Mutating a minibinder against a Bacteroidota response regulatory domain

The target is a response regulatory domain-containing protein from Bacteroidota, possibly a single domain of it.

Target sequence: MKTIKNMTLIDDDDIFVFLTKKAIESTSLVELIRVFGNGLDAINFLKEHREDLNALPEIILLDLSMPIMDGWQFLDQFTTLAPKIDKKITIYICSSSISPSDVELAKKNNLVSDYIIKPITKEKLIDLLKNIIEEI

Starting binder: QKTLEERIEEFGEEDLKRLFKKARKKYPDEKELKKKFKEYLGVFYFNGDPEGADEFYEAVVKLFKKRR

This is the structural model for those sequences.
């Protein structure tokens, strides 16, 4: 059975992160979960490890509202980095924002696979994980 | 359907205490804290059962106040 070896949560909400990690662990579909509380720590990790395909995630859940570097600033940096990475990294925005402008901006970004409004259901989370597993 | 005790065991009592302590610092208003806990717990584990989410939140509060 195929699994996701590496998944990253970029989110400063401790409650959401705790619950999401517990839900993911219950599926046995993910081997490693890495967490960053802001976009800067996340993008620096990706830059440092851009040639280490095992360290890079297959999937990123990305919050928009975070301290230091928010989700949009992370995406701007990742747009420059993504062509230098020889691995498909799937990004889902996962945010409390219901703003139509946020949703439209996400649709225009071809690095973003979907915009998910928090809180995410366990069923939706499983669907995301299974879709990634089928592509790898 | 899991019991309240089984759900607490699934999360881990000490992990729940630490999470609650950190969450209280982030959301010092108890109404906001309870709202956030219920919002996430209700969707993930109680699937639209607000009474179950209330019971779980109150159990976490009791667990946090419990001393040895």
């Amino acid at each position: 059975m195929k699994t996701i070896k590496n998944m990253t949560l970029i989110d400063d909400d401790d409650i959401f992160v705790f619950l999401t990690k517990k839900a993911i662990e219950s599926t046995s579909l993910v081997e490693l979960i890495r967490v960053f509380g802001n976009g800067l720590d996340a993008i620096n990790f990706l830059k440092e490890h851009r040639e280490d395909l095992n360290a890079l995630p297959e999937i990123i859940l990305l919050d928009l509202s975070m301290p230091i570097m928010d989700g949009w600033q992370f995406l701007d940096q990742f747009t420059t980095l993504a062509p230098k990475i020889d691995k498909k990294i799937t990004i889902y925005i996962c945010s409390s924002s219901i703003s139509p402008s946020d949703v439209e901006l996400a649709k225009k970004n071809n690095l973003v696979s979907d915009y998910i409004i928090k809180p995410i259901t366990k069923e939706k989370l499983i669907d995301l994980l299974k879709n990634i597993i089928e592509e790898i | 359907q899991k019991t309240l005790e089984e759900r607490i065991e699934e999360f881990g009592e000490e992990d729940l205490k630490r999470l609650f302590k950190k969450a209280r610092k982030k959301y010092p208003d108890e109404k906001e804290l309870k709202k956030k806990f219920k919002e996430y717990l209700g969707v993930f584990y109680f699937n639209g059962d607000p009474e179950g989410a209330d019971e779980f939140y109150e159990a976490v509060v009791k667990l946090f106040k419990k001393r040895r």

All structures and changes in binding here are computed predictions, not laboratory measurements.

1. Q: Binder Y27 grazes target D13, E39 grazes target P119, and F44 spreads over target L19, T20, A23 and I120 to K122. How does Y27F+E39H+F44H affect predicted affinity? A: There is no discernible effect, so the start remains the running best. F27 makes no lasting contact, H39 meets target P119, and H44 touches target L19 and hydrogen-bonds to the I120 backbone. Binder K36 gains a salt bridge to target D13. Gains and losses may cancel.

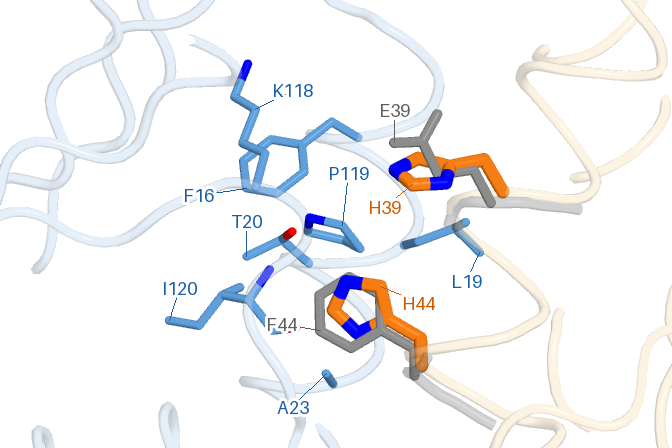
F44H and E39H near target L19, P119 and I120, with old side chains gray, new ones orange and target residues blue. These views use one predicted model apiece and draw its polar contacts as dashes; the description keeps to bonds found in a majority of the models.

2. Q: Binder F11 lies against target F18, L19 and K22, F44 covers the patch around target I120, and Y45 touches target L19 and hydrogen-bonds to the A23 backbone. Is F11Q+F44K+Y45D favourable or unfavourable? A: It is predicted to be strongly unfavourable. No reliable binding arrangement emerges, plausibly because polar side chains replace aromatic ones on a largely nonpolar surface.

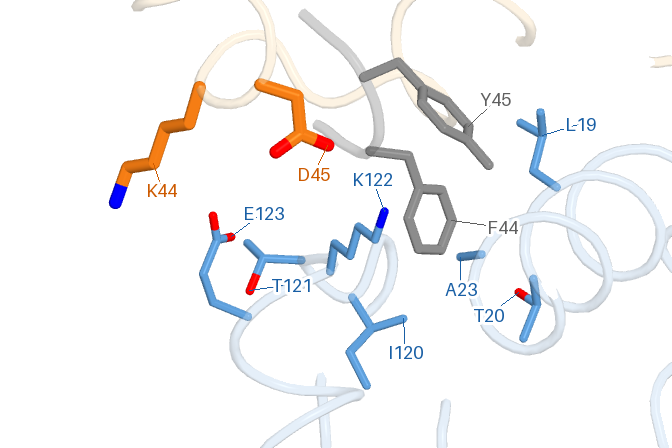
F44K and Y45D laid onto the earlier design's pose, near target L19, A23 and I120.

3. Q: Binder F44, in helix 3, contacts target L19, T20, A23 and I120 to K122. Does F44L send binding up, down or flat? A: Predicted binding goes sharply up, and this becomes the running best. L44 touches just target L19 and I120, while binder Y27 gains a hydrogen bond to target D13 and binder K26 settles against target D12 and D13. The smaller side chain may let the whole binder seat better.

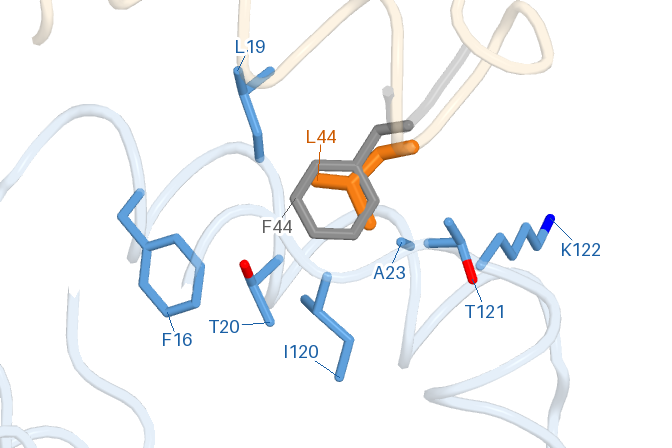
F44L among target L19, T20, A23 and I120.

4. Q: Binder V43, also in helix 3, rests on target loop residues P119 and T121. What does V43A do to affinity? A: Predicted affinity increases, and V43A joins F44L in the running best. A43 keeps those contacts and forms a backbone-to-backbone hydrogen bond with target K122, while binder Y40 reaches target K118. A methyl side chain probably lets the backbones approach more closely.

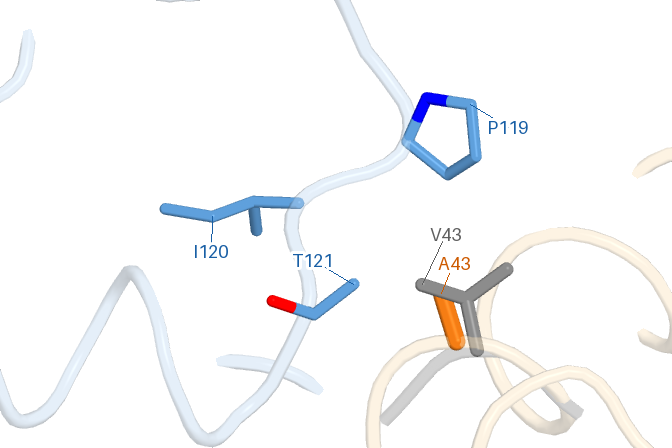
V43A beside target P119, I120 and T121.

5. Q: Binder K22 forms a salt bridge with target D14, Y27 hydrogen-bonds to target D13 and touches I15, and L44 meets target L19 and I120. Does K22M+Y27L+L44I help or hurt binding? A: It is predicted to hurt greatly, leaving the binder's placement uncertain. Methionine and leucine cannot supply those polar bonds, and isoleucine branches nearer the backbone than leucine. Any of these could contribute.

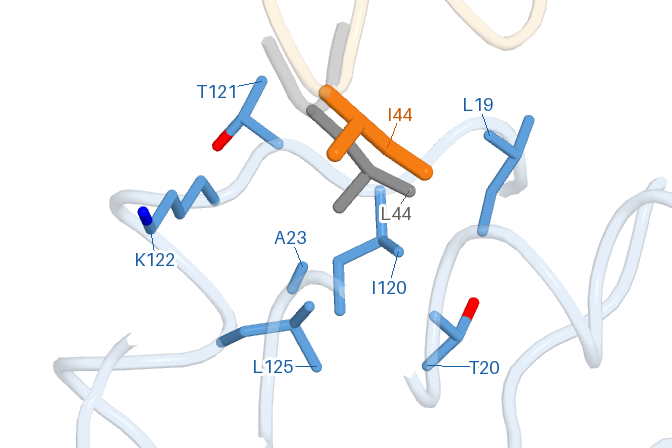
L44I near target L19, T20, A23 and I120.

6. Q: Binder Y40, in helix 3, hydrogen-bonds to target D13 and nestles among target I15, F16, K118 and P119. Is binding up, down or flat with Y40G? A: Far down, in the prediction. G40 only brushes target L19, and binder Y27 also loses its hydrogen bond to target D13. Removing the ring probably leaves a cavity, and glycine may loosen the helix.

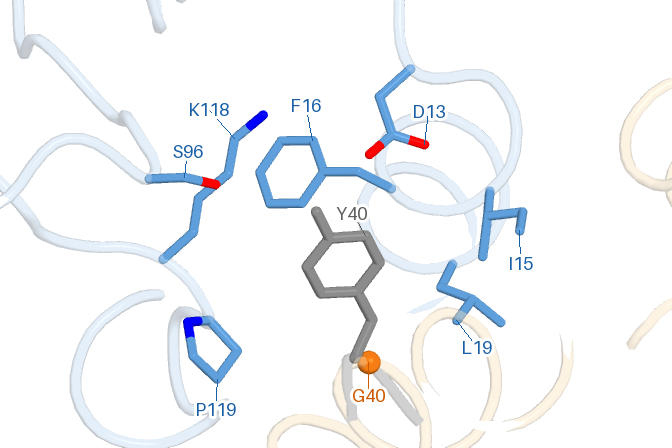
Y40G among target D13, I15, F16, K118 and P119.

7. Q: Binder F11, in helix 1, contacts target F18, L19 and K22. What is the effect of F11Y on affinity? A: Computed affinity decreases. Y11 touches the same residues, so the contacts do not explain the loss. One possibility is that the added hydroxyl is partly buried without a partner.

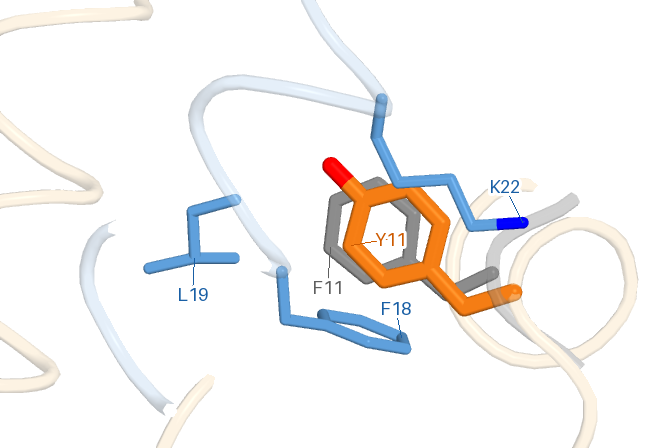
F11Y against target F18, L19 and K22.

8. Q: Binder L19, in helix 2, touches target D14, I15 and F18, while E39 meets target P119 and L41 meets target L19. Is L19H+E39D+L41I favourable or unfavourable? A: Strongly unfavourable, as modelled. H19 lies against target V17, K21 and V35, hydrogen-bonding to K21. D39 and I41 lose steady contact, and binder K22 loses its salt bridge to target D14. The binder appears to have shifted, and the new hydrogen bond does not seem to compensate.

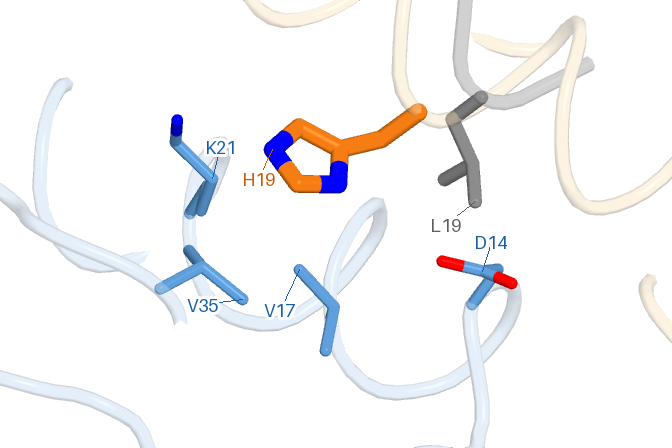
L19H near target V17, K21 and V35, with the old binder laid onto the new pose.

9. Q: Binder L44, now next to A43, touches target L19 and I120. Does L44F move binding up or down, or leave it flat? A: Predicted binding goes far down. F44 adds target F16, T20 and A23 to its contacts, but in helix 2, binder L16 leaves target F18, and binder L19 and K22 stop resting on target D14. The ring may gain local contact at the expense of fit elsewhere.

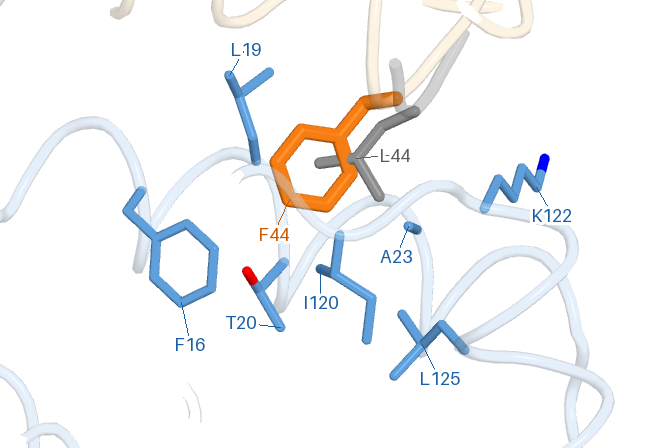
L44F among target F16, L19, T20, A23 and I120.

10. Q: Starting again from binder L44 against target L19 and I120, how does L44Y affect affinity? A: Predicted affinity decreases greatly. Y44 covers more of the target and hydrogen-bonds to its T20, yet binder K26 and Y27 lose packing at target D12 and D13. As with phenylalanine, bulk here seems to disturb distant contacts.

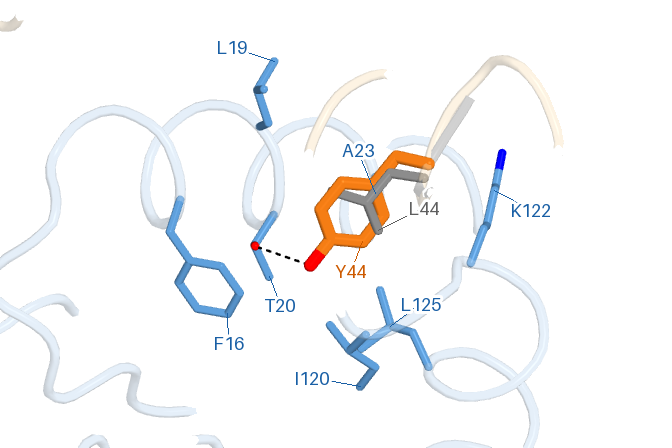
L44Y among target L19, T20, A23 and I120.

11. Q: Binder D15 touches target F18, binder L19 touches target D14, I15 and F18, and E39 touches target P119. Is D15R+L19V+E39L favourable or unfavourable? A: The prediction is strongly unfavourable. R15 stays on target F18 but brings positive charge near target K21 and K22. V19 no longer reaches target I15, while L39 keeps target P119. Repulsion and lost packing are both plausible causes, and this mutant cannot separate them.

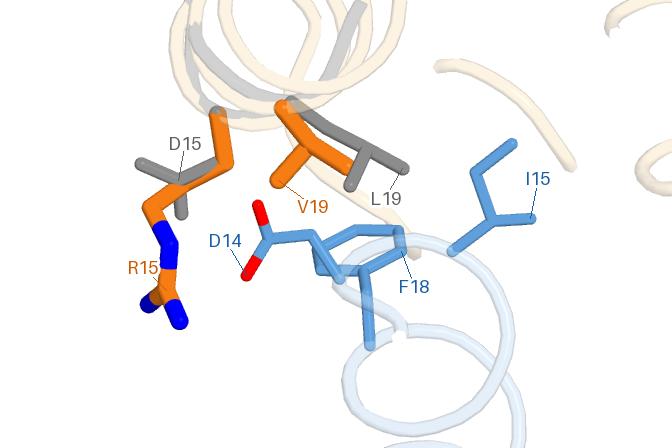
L19V and D15R beside target D14, I15 and F18.

12. Q: Binder D15, L33 and E39 contact target F18, I15 and P119, respectively. Is binding up, down or flat with D15I+L33F+E39A? A: Modelled binding is far down. Binder I15 and F33 keep the same partners, and A39 only skims target P119. These modest changes do not explain so large a drop, though removing the negative charge near target K22 may matter.

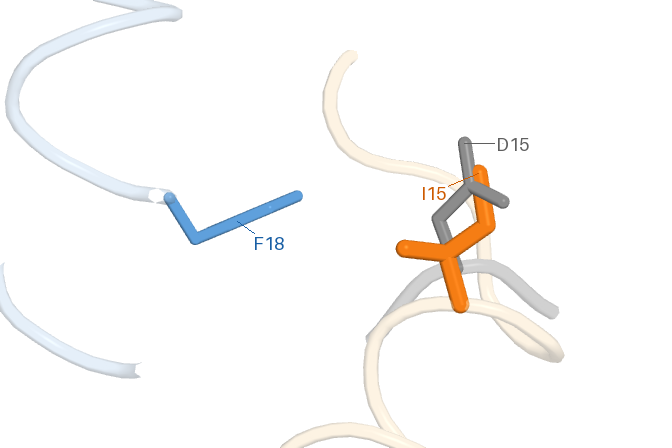
D15I beside target F18.

13. Q: Binder K26, in helix 2, touches target D12 and D13 and forms a salt bridge with D12. Binder E39 meets target P119, and L41 meets target L19. What does K26R+E39L+L41A do to affinity? A: Predicted affinity increases, and all three mutations enter the running best. R26 keeps lysine's contacts and adds a hydrogen bond to the target D12 backbone. L39 stays on target P119, and as A41 largely withdraws from target L19, binder Y45 moves against it. Arginine's extra hydrogen-bond donors, a nonpolar partner for proline, or room for Y45 could each help, but none is tested alone.

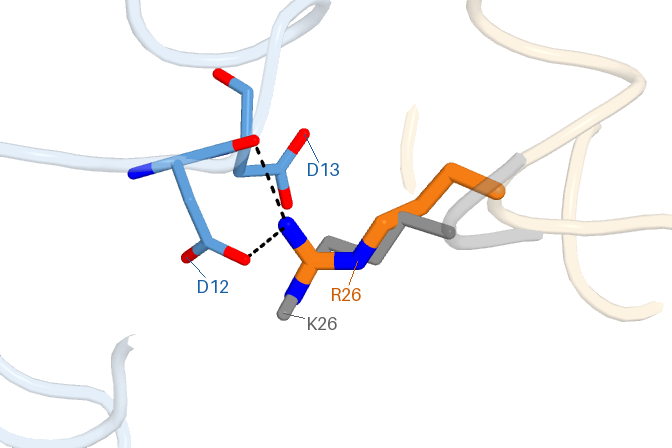
K26R beside target D12 and D13.

14. Q: Binder A43 sits on target P119 and T121, with a backbone hydrogen bond to target K122. Is A43I favourable or unfavourable? A: It is predicted to be strongly unfavourable. I43 keeps the packing but loses the hydrogen bond, and binder L44 leaves target T20. Like valine, branched isoleucine probably holds the helix off the target loop.

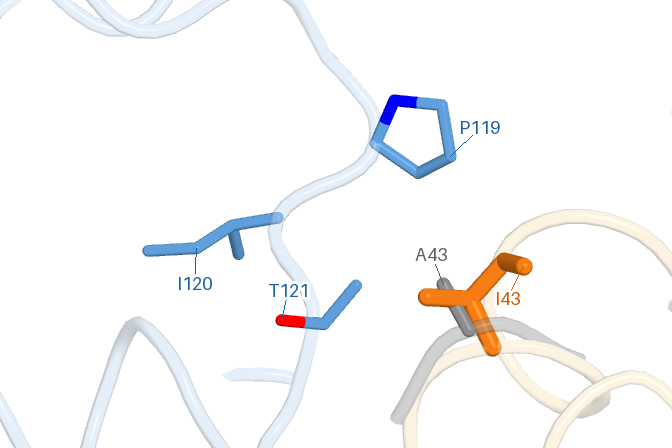
A43I beside target P119, I120 and T121.

15. Q: Binder L16, in helix 2, leans on target F18. Does L16Y send binding up, down or flat? A: Predicted binding goes down. Y16 still touches target F18, binder L19 regains target I15, and binder K22 regains its salt bridge to target D14, so the contacts leave the decline unexplained.

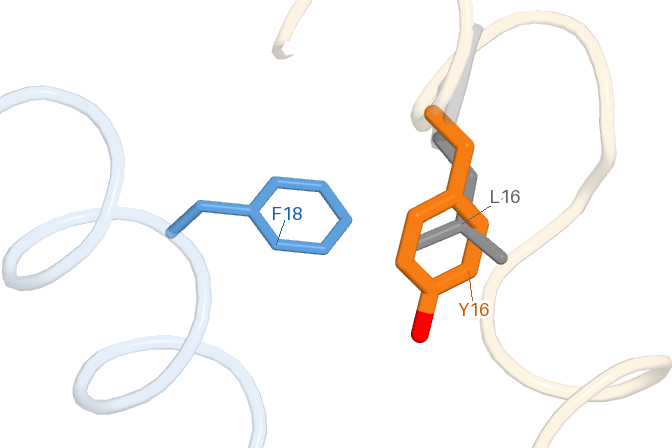
L16Y against target F18.

16. Q: Binder K22 touches target D14, A41 grazes target L19, and L44 contacts target L19, T20 and I120. How does K22E+A41Q+L44E affect affinity? A: Predicted affinity decreases greatly, and the binder cannot be placed reliably. E22 may repel target D14, and E44 would put a charge into a nonpolar patch, though their separate effects are unknown.

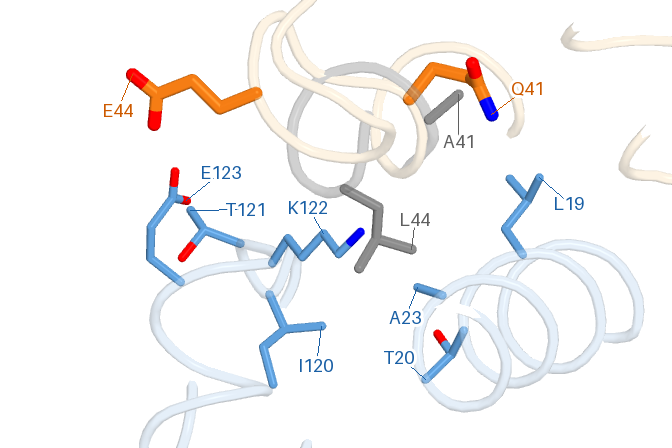
L44E and A41Q laid onto the earlier design's pose, near target L19, T20 and I120.

The overall best is mutant 13, which carries K26R+E39L+L41A+V43A+F44L. It is predicted to bind far better than the start, through a confidently modelled interface.

Final binder: QKTLEERIEEFGEEDLKRLFKKARKRYPDEKELKKKFKLYAGALYFNGDPEGADEFYEAVVKLFKKRR

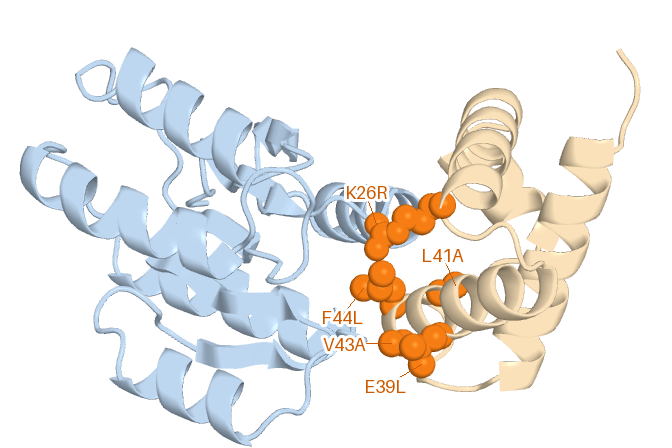
The final complex, with the target pale blue, the binder pale orange and side chains that differ from the start as orange spheres.

Against this target, the predictions favour close fit over bulk. In binder helix 3, they prefer a small alanine at 43 against target P119 to K122, leucine at 44 between target L19 and I120, and tyrosine at 40, which combines ring packing with a hydrogen bond to target D13. Around target F18, binder F11 and L16 each fare better than tyrosine.

At the acidic target stretch D12 to D14, the predictions appear to favour positive charges and hydrogen-bond donors, supplied by binder K22, R26 and Y27. That evidence comes only from combined mutations, as does the support for binder D15, L19, L39, A41 and Y45.

The predictions argue against branched side chains at binder position 43, phenylalanine or tyrosine at 44, and glycine at 40. More tentatively, they disfavour charge at binder position 44, negative charge facing target D14, and positive charge near target K21 and K22.